Nanobody replacements against a DUF3179 domain-containing protein

The starting design is a nanobody that lays its CDR3 loop along a strand of the target, a DUF3179 domain-containing protein from Bryobacterales. Every structure and every effect on binding described here comes from a computer model, and none is measured.

Target sequence: MKPHRRTFLALLLGAPWAALPAERSARGTLTMAGGRPALRTPAGALVYPSGDEPTMGVLRDQRLLGFDMELMGAFTSPDRFTVNPIHTRSIFVHRDGKRLMVTYWCDVCAIRTYTPGKCWCCQEETALDLREKDDAP

Starting nanobody sequence: QVKLQESGGGLVQPGGSLRLSCASSVPISKLTLVGWYRQAPGKQRELVAGIVRGLGNIYADSVKGRFTISRDDAKNTVFLQMNSLTTEDTAVYYCNAIRLRGYRVRFYWGQGTQVTVSS

This is the structural model for those sequences.
Amino acid sequence: MKPHRRTFLALLLGAPWAALPAERSARGTLTMAGGRPALRTPAGALVYPSGDEPTMGVLRDQRLLGFDMELMGAFTSPDRFTVNPIHTRSIFVHRDGKRLMVTYWCDVCAIRTYTPGKCWCCQEETALDLREKDDAP
Amino acid sequence: QVKLQESGGGLVQPGGSLRLSCASSVPISKLTLVGWYRQAPGKQRELVAGIVRGLGNIYADSVKGRFTISRDDAKNTVFLQMNSLTTEDTAVYYCNAIRLRGYRVRFYWGQGTQVTVSS
């Protein structure tokens, strides 16, 4: 069986014992620039996130505009950032000293989801619901 | 609950102007966003302009420089001044508010006002 490729990548970079690159974060205020979502860093620079369609659906949610957000993933250039598609690990709002997951909640059906839209059960628009990641039911 | 009432729509010739108003049942300071979306026939609803807590005013690229959003806090009212109108601006314009209560963020929508730009 082939060995795990983590060590091979590190050896190619001249660091034979180095682990694979750690996941990075991008932090800033969510805004719109050039018709697309962007994070404005504290220094005033713009970072443009990308990701799968569900991820971009969250980042285009206007209810998140102006929030202090943290995205987990990797920079593909100084101003471009690819977001990890597992939203419970990759999309956060910082508020009141807490790091909150972005979730969506249907009051009528008591259903939680992780992308914006109408509830599949009752067709009411879901509310954006910010939750601490600890023991969510 | 946030109730929103739009006014000021109508028929106008290309190059003309309209001012839309949106009266809110709650103070503008309690909203994280207030502004306008529009929906043309066969198209998806799109953000036109908004006043966003922490960011200020934002505009869609297609209206930047021609539309101006403003507010009157004493009247709980938001305005959209629409200048240099073209037929591409024809749509139903919806007032929209976003309110954070606790950790839940909800949209609220007005009924819409028709803006028609034609010769």
């Amino acid at each position: 069986m082939k060995p795990h490729r983590r060590t091979f990548l590190a050896l190619l970079l001249g660091a034979p014992w180095a682990a694979l690159p750690a996941e990075r974060s991008a932090r800033g205020t969510l805004t719109m620039a050039g018709g697309r979502p962007a994070l404005r860093t504290p220094a005033g620079a713009l970072v443009y996130p990308s990701g799968d369609e569900p991820t971009m659906g969250v980042l285009r949610d206007q209810r998140l505009l102006g929030f202090d957000m943290e995205l987990m993933g990797a920079f593909t250039s100084p101003d471009r950032f690819t977001v990890n598609p597992i939203h419970t690990r990759s999309i956060f709002v910082h508020r009141d000293g807490k790091r909150l997951m972005v979730t969506y909640w249907c009051d009528v059906c008591a259903i939680r989801t992780y992308t914006p839209g109408k509830c599949w059960c009752c067709q009411e628009e879901t509310a954006l619901d910010l939750r601490e990641k600890d023991d969510a039911p | 609950q946030v109730k929103l009432q739009e006014s000021g729509g109508g028929l106008v010739q290309p190059g003309g102007s309209l001012r839309l108003s949106c009266a809110s049942s709650v103070p503008i300071s309690k909203l994280t966003l207030v502004g306008w979306y529009r929906q043309a026939p066969g198209k998806q609803r799109e953000l036109v302009a908004g006043i966003v807590r922490g960011l200020g005013n934002i505009y869609a690229d297609s209206v930047k420089g021609r539309f101006t959003i403003s507010r009157d806090d004493a009247k709980n009212t938001v305005f959209l001044q629409m200048n240099s109108l073209t037929t591409e601006d024809t749509a139903v314009y919806y007032c929209n508010a976003i309110r954070l209560r606790g950790y839940r963020v909800r949209f609220y929508w007005g009924q819409g006002t028709q803006v028609t730009v034609s010769s």

Numbering is sequential along each chain, with no antibody scheme. In CDR3, binder Tyr103 and Val105 form backbone hydrogen bonds with target Leu130 and Leu128, respectively. Binder Arg104 and Arg106 face an acidic patch at target Asp107 and Asp129, while binder Ile98 and Phe107 lie by the target's helical Arg63. From CDR2, Val52 and Leu55 rest against target Leu65, and framework Tyr37 meets target Gln62.

Each mutant carries replacements in the binder and is compared with the running best, which at first is the starting design.

1. What happens with Tyr103→Leu/Arg104→Tyr in CDR3? Prediction: computed binding goes down sharply. Binder Tyr103 normally hydrogen-bonds to target Asp96 and touches target Leu100 and Leu130, while binder Arg104 forms salt bridges with target Asp107 and Asp129. Leucine has no hydroxyl and tyrosine no positive charge, so those polar links are unavailable. The model cannot place this mutant reliably, which leaves its new contacts unknown.

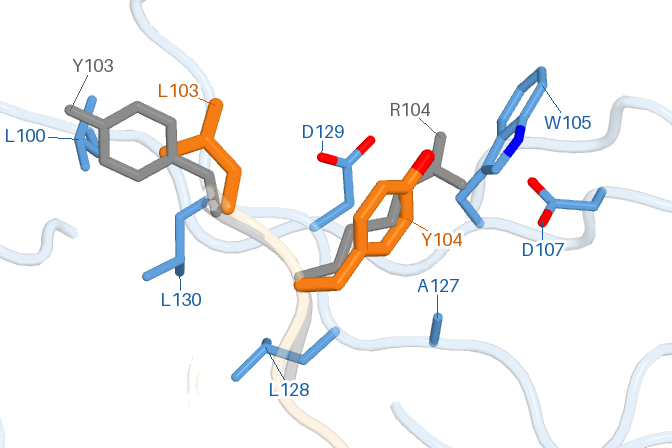
Tyr103→Leu/Arg104→Tyr near target Trp105, Asp107, Asp129 and Leu130, with old side chains in gray, new ones in orange and target residues in blue. In every panel, a dashed line is a polar contact in that particular model; a bond that most other predictions lack is treated as absent in the text.

2. How does Ile98→Phe, also in CDR3, fare? Prediction: predicted binding is much weaker. The ring touches target Gln62 and Arg63 just as the isoleucine does, and binder Val105 even gains contact with target Phe67. These contacts do not explain the drop, although a large, rigid side chain may fit poorly against the helix.

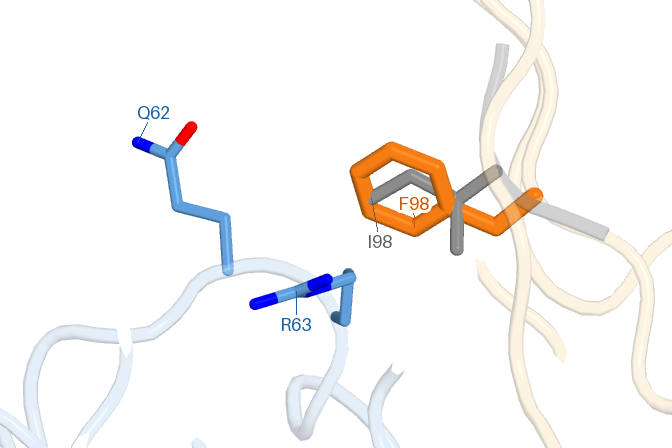
Ile98→Phe beside target Gln62 and Arg63.

3. What does Tyr103→Arg/Val105→Phe do along the target strand? Prediction: predicted affinity is lower. The new arginine forms a salt bridge with target Asp129 but sits near the positive target Arg112 and Arg131, and it loses the tyrosine's hydrogen bonds to target Asp96 and Leu130. The phenylalanine keeps its backbone link to target Leu128 and reaches target Phe67 and Leu130. Binder Tyr37 meanwhile leaves target Gln62, so the new contacts may come at the price of a shifted fit.

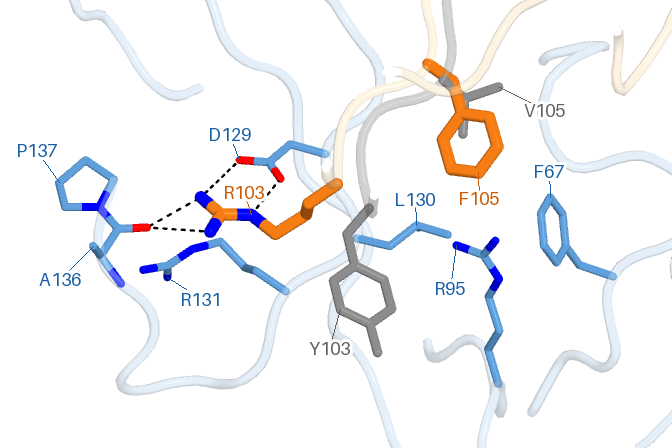
Tyr103→Arg/Val105→Phe among target Phe67, Asp129, Leu130 and Arg131.

4. What comes of a larger ring late in CDR3, Phe107→Trp? Prediction: computed binding stays about level. Tryptophan keeps the phenylalanine's contact with target Arg63 but not the one with target Glu125, and binder Tyr103 loses its hydrogen bond to target Asp96. The extra ring surface seems to add nothing, and the running best remains the starting design.

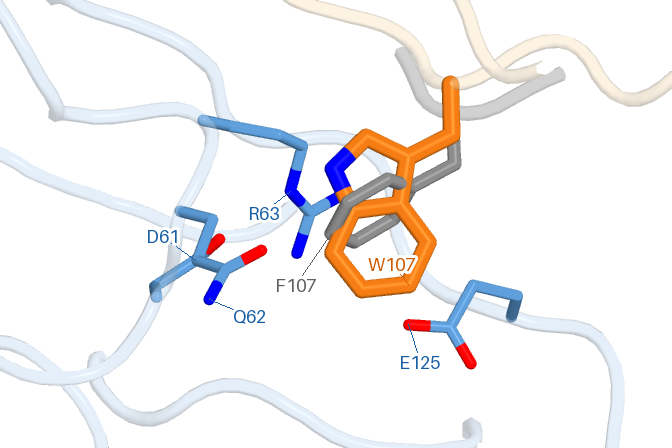
Phe107→Trp near target Gln62, Arg63 and Glu125.

5. How does the design respond to Gly54→Asp in CDR2? Prediction: predicted affinity is essentially unchanged. Neither residue makes lasting contact with the target, so the added charge apparently has no partner. Neighbouring binder Leu55 slips away from target Thr29 and Gly66 without evident cost.

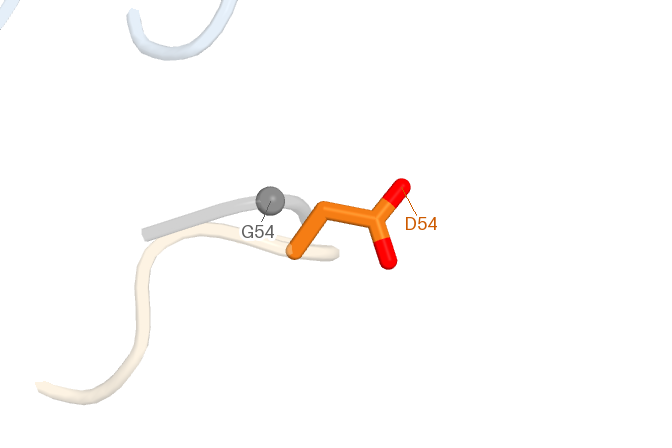
Gly54→Asp, with no target residue close enough to be drawn.

6. What follows from Thr32→Arg/Leu100→Glu, in CDR1 and CDR3? Prediction: predicted binding is stronger. Binder Thr32 has no settled contact, whereas the longer arginine hydrogen-bonds to the backbone of target Leu65 and lies against target Phe67. Binder Leu100 touches target Phe67 and Arg95, and the glutamate exchanges this for a salt bridge with that arginine. Its negative charge may also ease the closeness of binder Arg32 to target Arg95. The credit belongs to the pair, and this mutant becomes the running best.

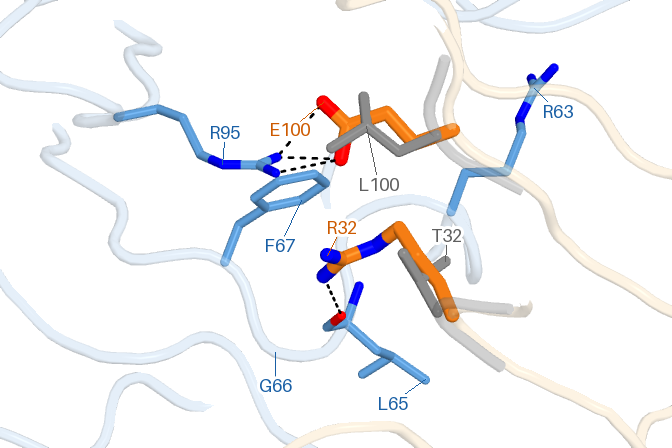
Thr32→Arg/Leu100→Glu beside target Leu65, Phe67 and Arg95.

7. From this design, where does Arg32→Leu/Arg104→Asn lead? Prediction: computed binding goes down. Leucine still meets target Phe67 but cannot offer a side-chain hydrogen bond to the backbone of target Leu65. The short, neutral asparagine only grazes the target strand, giving up the salt bridges to target Asp107 and Asp129 and the contact with target Trp105. Either loss could account for the result.

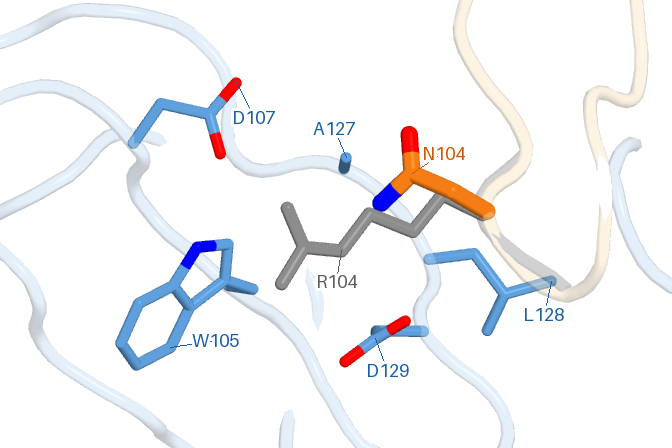
Arg104→Asn near target Trp105, Asp107 and Asp129.

8. What is the effect of Leu33→Phe in CDR1? Prediction: predicted affinity is lower. The leucine just brushes target Gln62 and Leu65, and the phenylalanine makes no persistent contact at all. So small a change in contacts hardly explains the outcome. Perhaps the ring disturbs the binder's own loops.

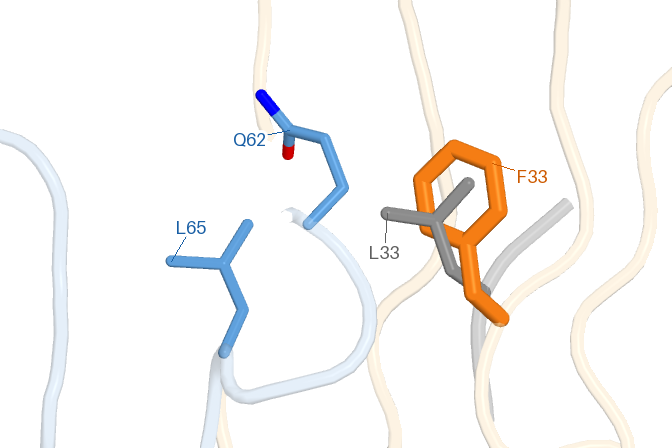
Leu33→Phe near target Gln62 and Leu65.

9. What about Val52→Ile/Phe107→Ser, in CDR2 and CDR3? Prediction: predicted binding is about the same. Isoleucine takes over the valine's hydrophobic contact with target Leu65. Serine loses the ring's contact with target Glu125, but stays against target Arg63 and hydrogen-bonds to target Gln62. An aromatic side chain therefore seems dispensable at binder position 107, though neither replacement is carried forward.

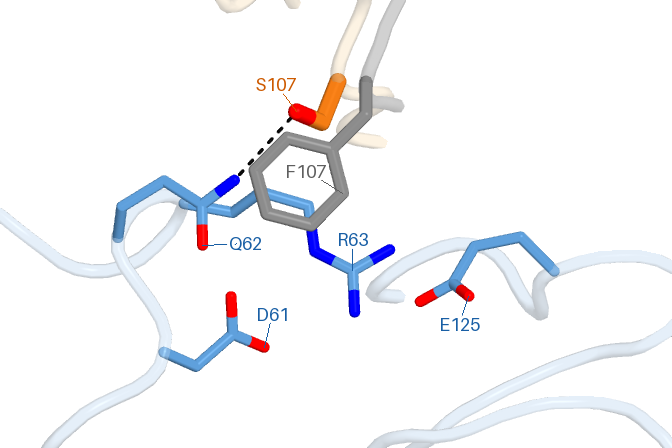
Phe107→Ser near target Gln62, Arg63 and Glu125.

10. How does Arg104→Trp/Arg106→Asn play out at the acidic patch? Prediction: computed binding goes down. Tryptophan lies against target Trp105, Ala127 and Asp129, while asparagine retains only a faint touch on target Ala127. The salt bridges that the original arginines make with target Asp107 are gone, as is the one with target Asp129. Aromatic surface appears to be a poor substitute for positive charge here.

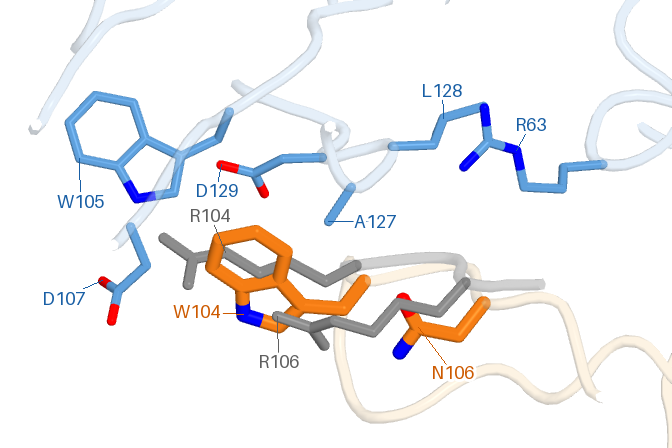
Arg104→Trp/Arg106→Asn near target Trp105, Asp107, Ala127 and Asp129.

11. What results from Leu55→Thr/Arg99→His, in CDR2 and CDR3? Prediction: predicted binding is weaker. Binder Leu55 covers target Thr31, Leu65 and Gly66, a surface that the shorter, more polar threonine no longer holds. Binder position 99 stays off the target with either side chain. The lost leucine is the likelier cause, although an indirect effect of the histidine remains possible.

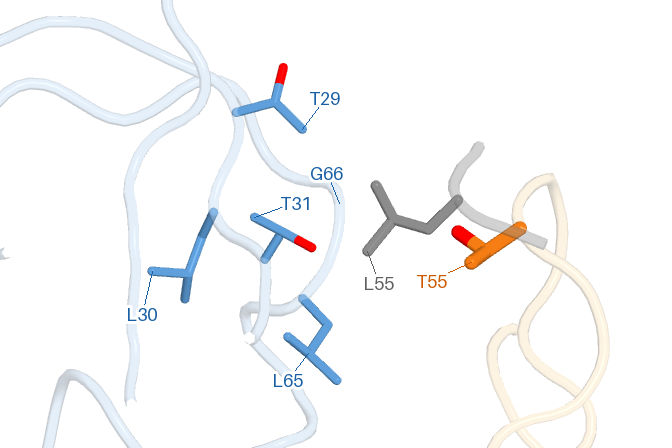
Leu55→Thr near target Thr31, Leu65 and Gly66.

12. What happens around target Leu65 with Arg32→Leu/Val52→Asp? Prediction: predicted affinity is lower. As in mutant 7, the leucine keeps target Phe67 and loses the hydrogen bond to the target backbone. Aspartate hardly reaches target Leu65, which valine contacts directly, and a carboxylate is an unlikely partner for a hydrophobic side chain. Binder Leu55 also loses target Thr31, suggesting that this side of the interface loosens.

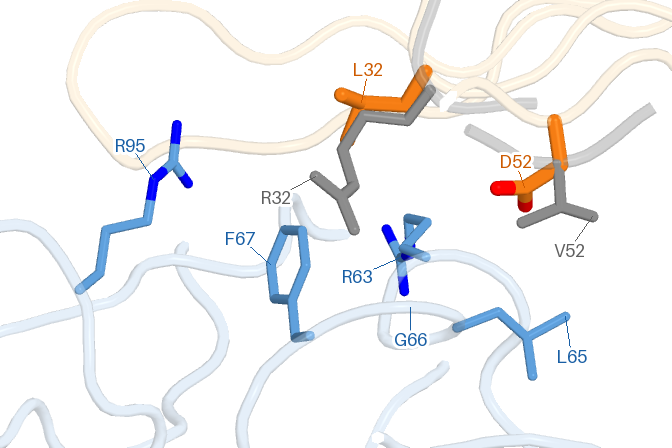
Arg32→Leu/Val52→Asp beside target Leu65, Gly66 and Phe67.

13. What does Val105→Ala do on its own in CDR3? Prediction: computed binding holds roughly steady. Alanine gives up the valine's contact with target Phe67, but still touches target Arg63 and Leu128. It preserves the backbone pairing with target Leu128, and its backbone gains a hydrogen bond to target Arg63. Much of this position's contribution may therefore come from the main chain. The running best keeps valine.

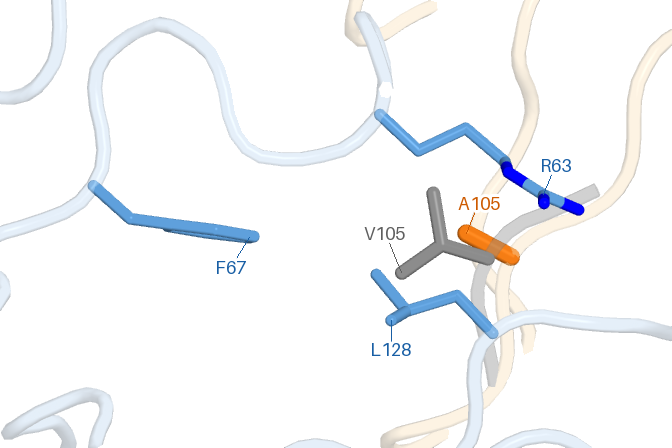
Val105→Ala among target Arg63, Phe67 and Leu128.

14. How does Ile98→Val/Tyr103→Lys compare? Prediction: predicted affinity shows little change. Valine keeps target Arg63 and loses target Gln62. Lysine gives up the tyrosine's side-chain contacts, including the hydrogen bond to target Asp96, but forms a salt bridge with target Asp135. It also retains the backbone link to target Leu130, which the arginine in mutant 3 loses. That link may matter more than the ring. Neither replacement is kept.

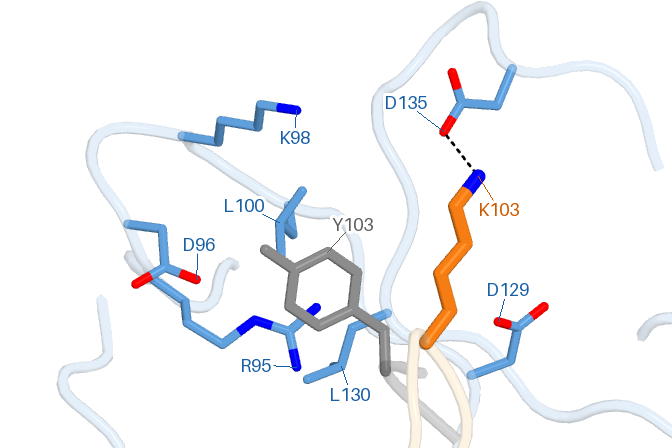
Tyr103→Lys near target Asp96, Leu130 and Asp135.

15. Where does Ile98→Gln/Val105→Met leave the design? Prediction: predicted binding is far weaker. Glutamine loses the isoleucine's contact with target Gln62 and only skims target Arg63. Methionine maintains the backbone pairing with target Leu128 and extends to target Leu130, but leaves target Arg63. Both positions thus relax their hold on the same helix residue, possibly because the longer side chains fit less well.

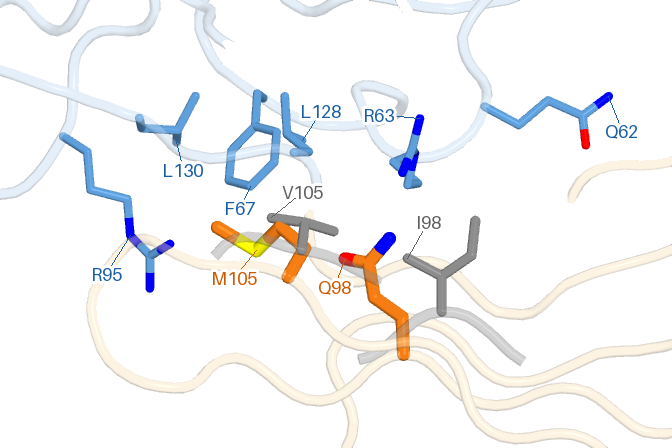
Ile98→Gln/Val105→Met near target Gln62, Arg63, Leu128 and Leu130.

16. What is the outcome of Arg104→Thr/Val105→Thr? Prediction: computed binding goes down steeply. Binder Thr104 hydrogen-bonds to target Asp129, replacing the arginine's salt bridges and its contact with target Trp105. Binder Thr105 keeps the backbone pairing but loses target Phe67. Since alanine loses that same contact at little cost, the missing arginine is the stronger suspect, though a hydroxyl beside target Leu128 may also be unfavorable.

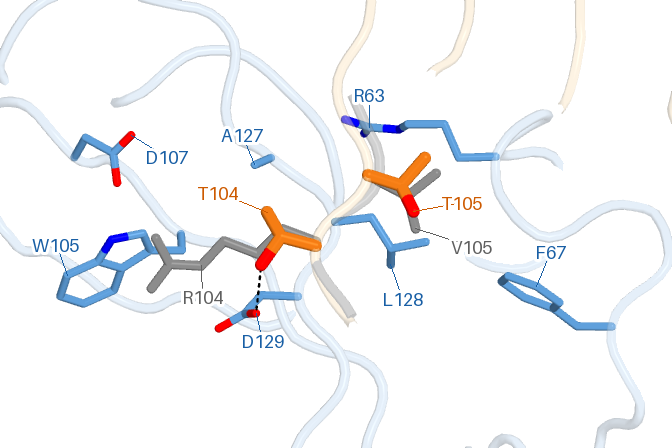
Arg104→Thr/Val105→Thr near target Phe67, Asp107, Leu128 and Asp129.

17. How does Ile98→Asn fare against the helix? Prediction: predicted affinity is higher. Asparagine stays against target Arg63 and turns the isoleucine's simple contact with target Gln62 into a hydrogen bond to its backbone. The glutamine in mutant 15 makes no such bond, suggesting that the amide needs the shorter reach. Binder Leu55 also regains target Thr29. This replacement joins Arg32 and Glu100 in the running best.

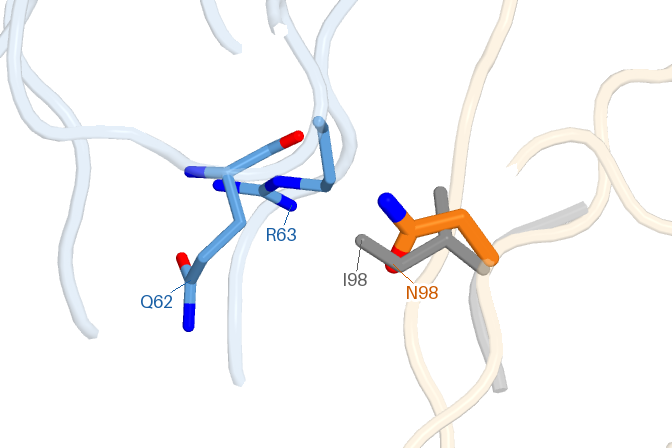
Ile98→Asn beside target Gln62 and Arg63.

18. What does Leu33→Ala/Phe107→Ala bring in CDR1 and CDR3? Prediction: computed binding goes up. Binder Ala33 sheds the leucine's marginal contacts, and Ala107 keeps target Arg63 while losing target Glu125. The gains appear elsewhere: binder Arg32 adds a hydrogen bond to the backbone of target Gly66, and framework Leu47 meets target Met32. Less bulk may let the binder settle closer, although neither alanine is tested alone. Both are carried forward.

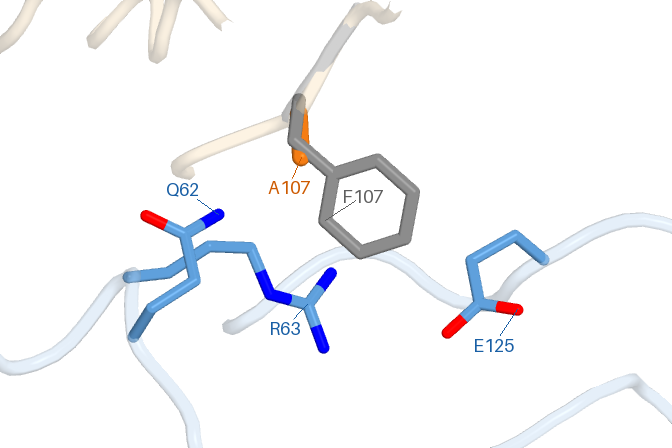
Phe107→Ala near target Gln62, Arg63 and Glu125.

The overall best is mutant 18, which carries Thr32→Arg/Leu33→Ala/Ile98→Asn/Leu100→Glu/Phe107→Ala. Its interface is modelled with confidence, and its predicted binding is much stronger than that of the starting design.

Final nanobody sequence: QVKLQESGGGLVQPGGSLRLSCASSVPISKLRAVGWYRQAPGKQRELVAGIVRGLGNIYADSVKGRFTISRDDAKNTVFLQMNSLTTEDTAVYYCNANRERGYRVRAYWGQGTQVTVSS

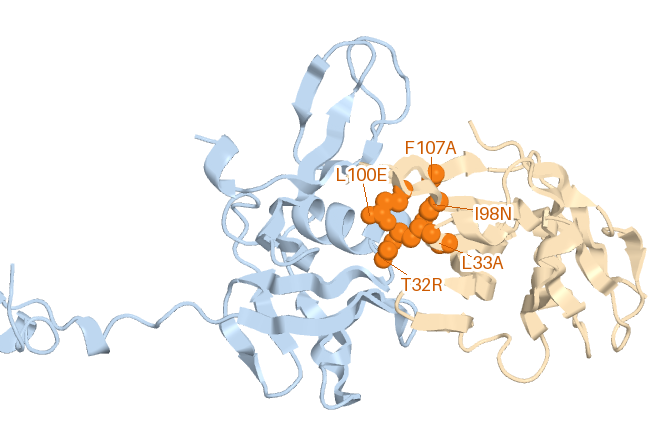
The whole final complex, with the target in pale blue, the binder in pale orange and the side chains that differ from the start as orange spheres.

What, then, does this target want from a binder? The predictions favor a CDR3 whose backbone pairs with target Leu128 and Leu130. Tyrosine suits binder position 103, with lysine apparently tolerated, and a small nonpolar residue suits position 105. Arginines at binder positions 104 and 106 match the target's acidic patch. Every mutant lacking Arg104 has weaker predicted binding, although each also carries another replacement.

Elsewhere, the predictions favor the binder's Arg32 and Glu100 together, the first bonding to the backbone of target Leu65 and Gly66 and the second pairing with target Arg95. They also favor a short amide at binder position 98 to engage target Gln62, hydrophobic side chains at 52 and 55 over target Leu65, and alanines together at 33 and 107. They count against phenylalanine at binder positions 33 or 98 and, less certainly, against long or bulky residues at 105 and short polar ones at 52 or 55.